Designing a minibinder against a DUF3240 domain-containing protein

The site on this DUF3240 domain-containing protein from Pseudomonadota posed a mixed chemical problem. Its exposed strand backbone offered hydrogen bonds, while methionine, aromatic and small nonpolar side chains lay alongside charged arginines, so a binder had to cover greasy surface without stranding polar groups. All structures and binding effects described here were computed, and none was measured.

Target sequence: MTADTALTTPDCLLTLAVPAALEEDVLDLLRTLPHMAPGFTLVPAQGMGAHIHLASSMEQVQGRARRVLVQLAIVQTQVEPLIDALRKALPTPQIAYWAAPLLAFGRLGSLS

Starting binder, 67 residues: SREEVIDALAAYAIAEDADLLVTPAGAVIFLYPDGEVRAGRIILEGDDDNAYYEPLDETFRSFTLNQ

Folding the sequences together gives this model.
Amino acid sequence: MTADTALTTPDCLLTLAVPAALEEDVLDLLRTLPHMAPGFTLVPAQGMGAHIHLASSMEQVQGRARRVLVQLAIVQTQVEPLIDALRKALPTPQIAYWAAPLLAFGRLGSLS
Amino acid sequence: SREEVIDALAAYAIAEDADLLVTPAGAVIFLYPDGEVRAGRIILEGDDDNAYYEPLDETFRSFTLNQ
Repeated sequence: MTADTALTTPDCLLTLAVPAALEEDVLDLLRTLPHMAPGFTLVPAQGMGAHIHLASSMEQVQGRARRVLVQLAIVQTQVEPLIDALRKALPTPQIAYWAAPLLAFGRLGSLS
Repeated sequence: SREEVIDALAAYAIAEDADLLVTPAGAVIFLYPDGEVRAGRIILEGDDDNAYYEPLDETFRSFTLNQ
């Protein structure tokens, strides 16, 4: 247990809004970057609006695109390097992201 | 209804040249052209007939999405 624990404590919640068809590509890429993205949570969502690409005929009829929100608790200084890596591999305007500060991060038990 | 609220939010997003994301739990995210991000939620009071939109406090931070 080192003094560096506070410097590596997640203080940011990064969310990526990913078209459902690109979900596996994004997850595969994140698995190659474990030092920046050690874990993530997936939440389904619907996308609508002026710049949402409707990829399938079902989406075009419904006017709603399927998205997956990939949520990561990370250190804020790692957001831009992670986004740069993702942008190089998947340069698409159909993947959006935003980051918000976390009030706190912790675990209910010790890691072994 | 929840669907009526979603439809109204979508129309608003289109009018603002923005995108909208909605989760099954009712989380709402607006993505604006200048990179501003705003969040809120859809509240259900009892059944679906009593749905409404509640924006988050303005202290929520946003990042530019210059893509």

In the starting model, the binder's first strand paired with the target backbone at Q46 and M48. Its first helix lay over target M48 and G49, its sheet faced target W98, and its C-terminal loop ran past target Y97 to A100. Each variant was compared with the parent sequence, the best design up to that point. Mutations always refer to the binder.

L20K changed a first-strand leucine that lay against target M48 and shared a backbone hydrogen bond with it. Predicted affinity fell sharply. No reliable bound arrangement emerged, so new contacts could not be assigned. The likely cause was a charge placed in the nonpolar cluster around that methionine.

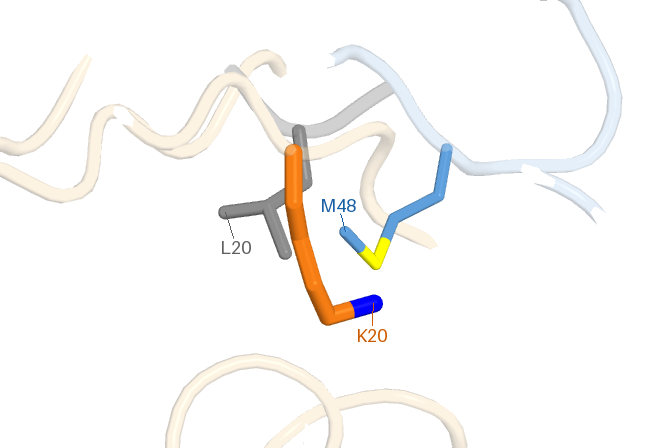
L20K beside target M48, with the old side chain in gray, the new one in orange and the target in blue. In every panel, a dashed line is a polar contact in that particular model; a bond that most other predictions lack is treated as absent in the text.

E3F+I29R replaced a helix glutamate that formed a salt bridge with target R64 and a second-strand isoleucine that touched target W98. The pair came out behind in the prediction. Binder F3 only grazed the arginine, R29 still met the tryptophan, and contacts from binder V22 to target M48 and binder L65 to target Y97 disappeared. The lost salt bridge, the new charge beside an aromatic ring, or both could have been responsible.

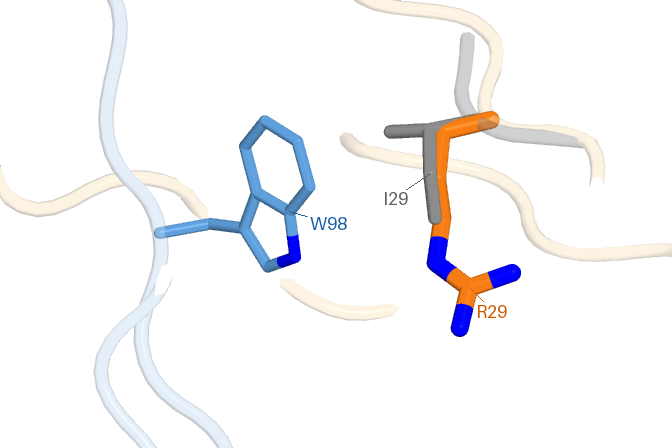
I29R next to target W98.

P24F+F63L altered two loop residues, which rested on target P44 and A99, respectively. Predicted binding was essentially unchanged, and the parent sequence stayed. Both replacements made only faint contact with those partners, and binder L65 lost target Y97, suggesting that these contacts contributed little at this stage.

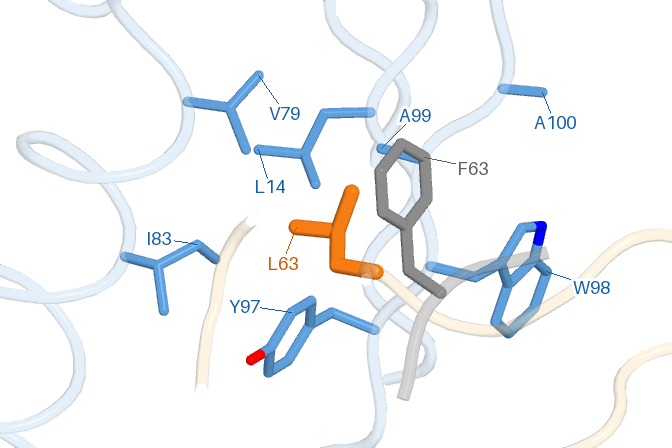
F63L with nearby target residues, including Y97, W98, A99 and A100.

S62Y exchanged a serine in the C-terminal loop that had no consistent target contact. Predicted affinity rose, and this variant became the parent sequence. The tyrosine lay against target A96 and W98, and binder T64 also reached A96. A broad ring probably covered nonpolar surface that serine was too small to reach.

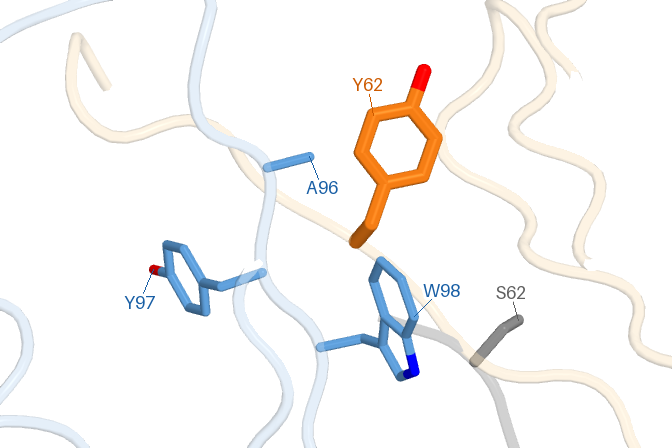
S62Y near target A96, Y97 and W98, with the old binder overlaid on the new pose.

A18S changed the loop residue just before the first strand, whose backbone was hydrogen-bonded to that of target A50. The variant ranked level with the parent sequence and was set aside. Serine kept the bond, as expected for an interaction that does not use the side chain.

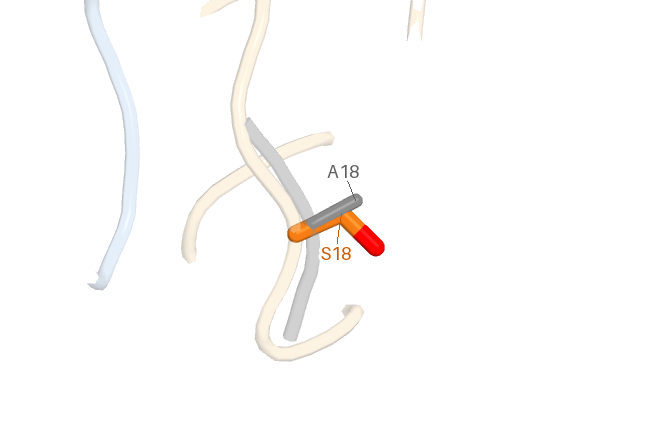
A18S, with no target residue close enough to be drawn.

I14E substituted a helix isoleucine that leaned on target G49. Predicted affinity hardly moved, and the mutation was not kept. Glutamate brushed target G49 and A50. Binder L65 gained target T92, while binder D17 lost its backbone hydrogen bond to target H51 and binder T64 lost target A96. Position 14 seemed peripheral enough to tolerate a charge.

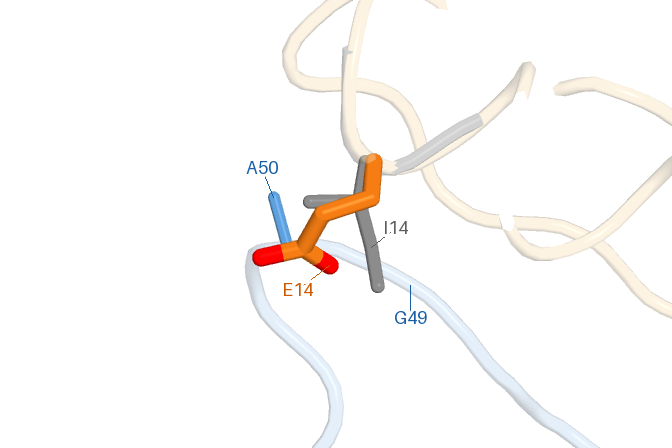
I14E beside target G49 and A50.

L20M+R61F changed the leucine against target M48 and a loop arginine that only skimmed target Y97 and W98. Predicted binding stayed about the same, so neither was adopted. Methionine preserved both the backbone bond and the side-chain contact, F61 remained marginal, and binder D19 gained a hydrogen bond to the backbone of target I52. Unlike lysine, methionine presumably maintained the nonpolar character of the cluster.

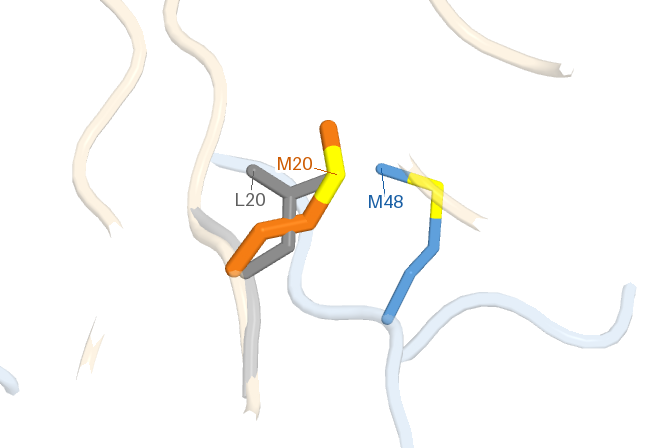
L20M against target M48.

F63K replaced a phenylalanine that, in the current parent sequence, touched target Y97 and paired with its backbone. The variant ranked higher and was carried forward. Lysine made the same interactions, so the contacts did not explain the gain. Its methylene chain may have supplied enough packing while its charged tip suited a partly exposed position.

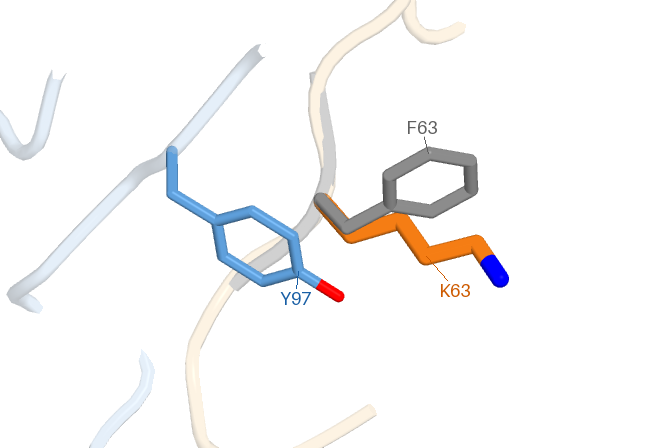
F63K alongside target Y97.

I14E was tried on this new parent sequence, where the isoleucine still met target G49. The prediction showed no real difference, and isoleucine stayed. Glutamate kept the contact, which apparently did not require a branched hydrophobic side chain.

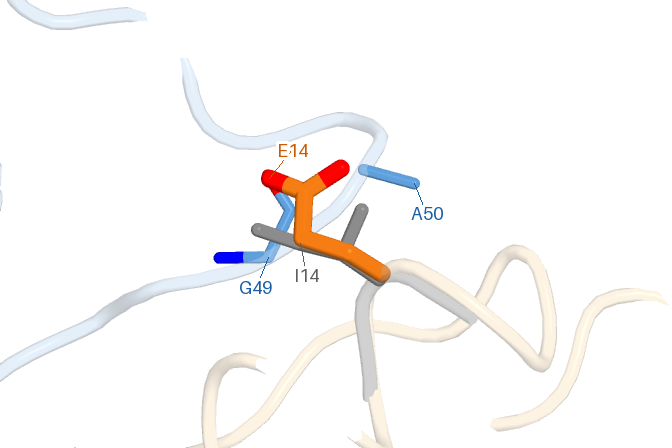
I14E near target G49 and A50.

Y62L replaced the tyrosine spanning target A96 and W98. Predicted binding was greatly reduced. Leucine retained only the tryptophan contact, while binder T64 lost target I95 and binder L65 lost target L90. Hydrophobicity alone seemed insufficient, and the longer, flat ring probably helped seat the rest of the loop.

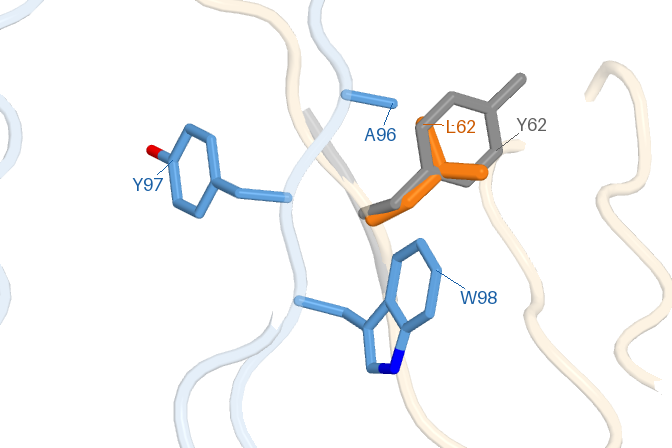
Y62L with target A96, Y97 and W98.

L21M changed a first-strand leucine that lay against target R67. It came out even in the prediction and was not retained. Methionine reached target A17 and L69 as well as R67. The wider contact brought no evident benefit, perhaps because ordering a flexible side chain offset it.

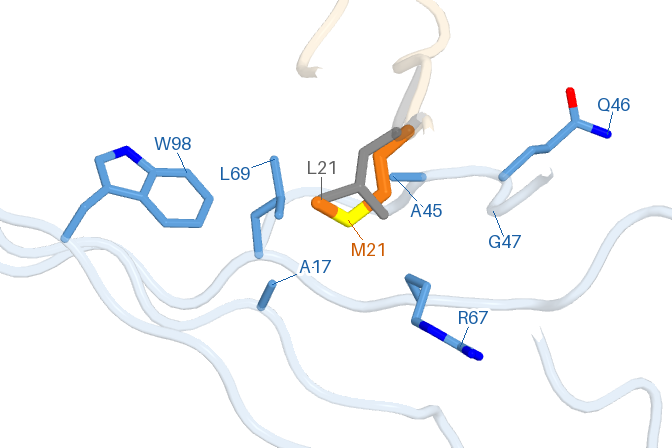
L21M among target residues including A17, R67, L69 and W98.

I14L swapped the isoleucine over target G49 for its isomer. Predicted binding was unchanged, as was the parent sequence. Leucine touched target G49 and A50, and binder D17 lost its backbone hydrogen bond to target H51. This shallow patch appeared indifferent to side-chain shape.

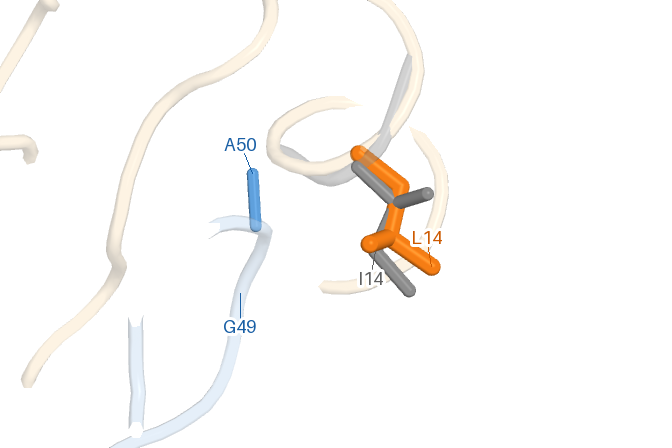
I14L beside target G49 and A50.

F60H replaced a loop phenylalanine resting on target A100. The variant ranked far lower in the prediction. Histidine held no lasting target contact. Although binder L21 gained target W98, the loop loosened: binder Y62 lost target A96, binder K63 lost its backbone bond to target Y97, and binder T64 lost target P93. The smaller, more polar ring probably failed to anchor the loop on this nonpolar patch.

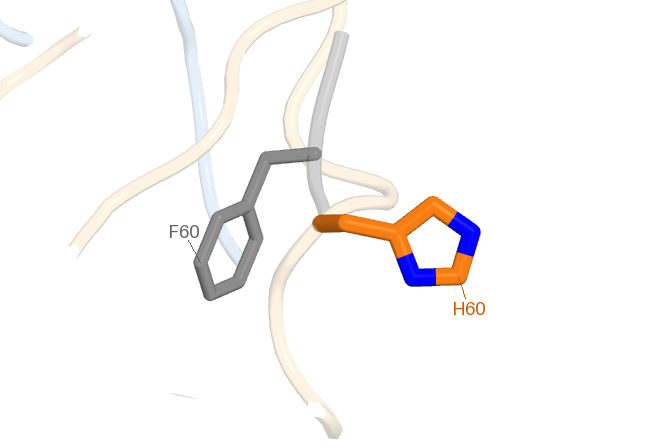
F60H with the old binder overlaid on the new pose and no target residue near enough to be drawn.

D19E+A39F changed a first-strand aspartate and a third-strand alanine. The aspartate had hydrogen-bonded to the backbone of target A50 and H51 and touched H51 and I52, whereas the alanine had no regular partner. Predicted binding improved, and both mutations entered the parent sequence. E19 gave up those hydrogen bonds, kept target I52 and formed a salt bridge with target R67, while F39 met target W98. Binder F60 gained target P101, and binder D17 traded its backbone hydrogen bond to target H51 for packing against it. Glutamate's longer reach and the added aromatic contact were both plausible causes, but neither was tested alone.

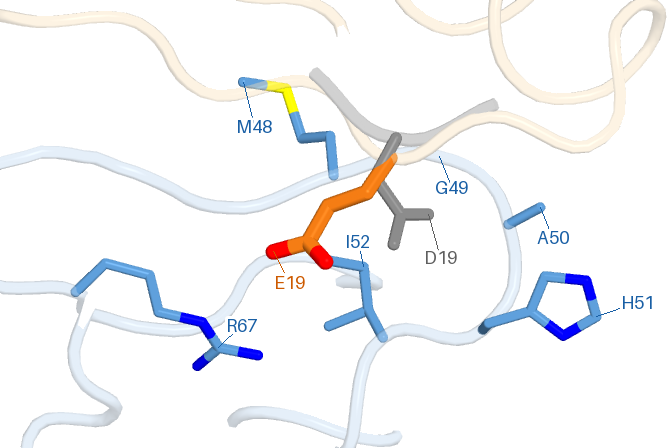
D19E with target residues including A50, H51, I52 and R67.

I14E was then made in this background, again replacing the isoleucine at target G49. Predicted affinity held steady, and the mutation was left out. Glutamate maintained the contact, consistent with a permissive position.

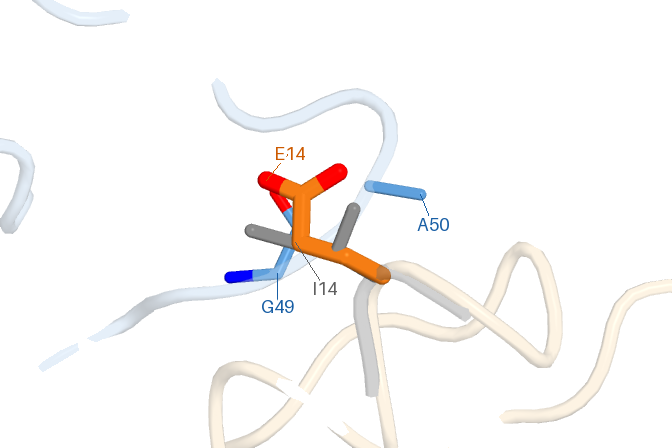
I14E next to target G49 and A50.

P24E+R61K changed the proline on target P44 and the arginine at the fringe of target Y97 and W98. The pair ranked about equal to the parent sequence and was not taken up. E24 only grazed the target proline, and K61 was as marginal as arginine. Both positions probably faced enough solvent to accept varied chemistry.

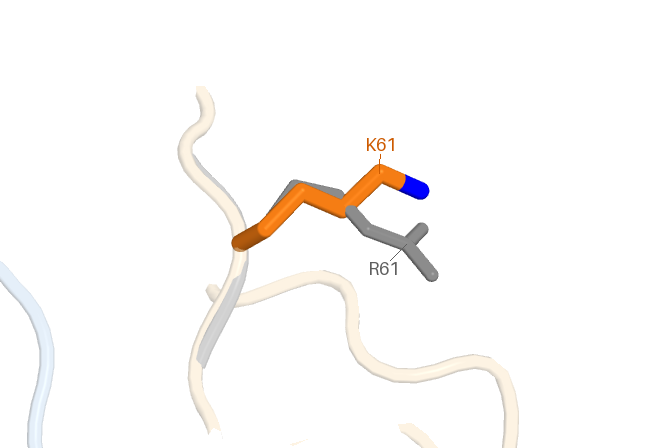
R61K, with no target residue within drawing distance.

R41T replaced a third-strand arginine that made no persistent target contact. Predicted binding was no different, and arginine stayed. Threonine also lacked a partner, and binder F60 lost target P101, suggesting that this extra contact was dispensable.

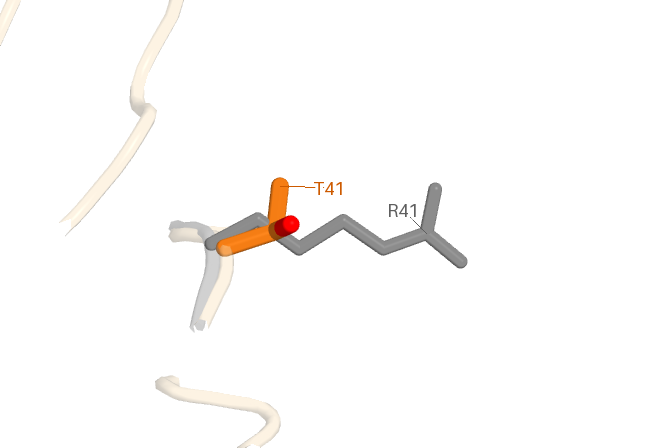
R41T, with no target residue close enough to appear.

The best design was S62Y+F63K+D19E+A39F. It came out far ahead of the start in the prediction, with a confidently modelled interface.

Final binder: SREEVIDALAAYAIAEDAELLVTPAGAVIFLYPDGEVRFGRIILEGDDDNAYYEPLDETFRYKTLNQ

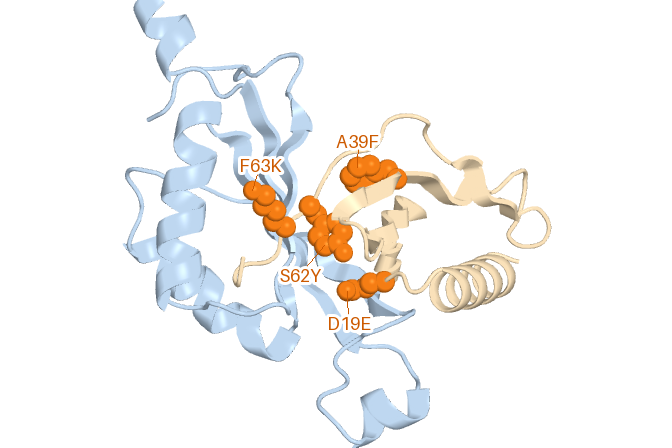
The final complex, with the target in pale blue, the binder in pale orange and side chains that differ from the start as orange spheres.

The predictions favored a binder that gripped two stretches of the target. Along target Q46 to A50, backbone pairing came from binder positions 18, 20 and 22, with a nonpolar side chain at 20, leucine or methionine, against target M48. Acidic binder residues E3, D7 and E19 met target R64 and R67, although their separate contributions were not established.

Along target A96 to P101, the predictions favored phenylalanine at binder position 60, tyrosine at 62 and lysine over phenylalanine at 63. Binder I29, L31, V37 and F39 gathered around target W98. Binder L65 nestled among target I83, L86, L90, I95 and Y97, but was never varied. Binder positions 14, 18, 21, 24, 41 and 61 tolerated the substitutions tried without predicted gain. The changes to avoid were lysine at 20, histidine at 60, leucine or a return to serine at 62, and the combination E3F+I29R.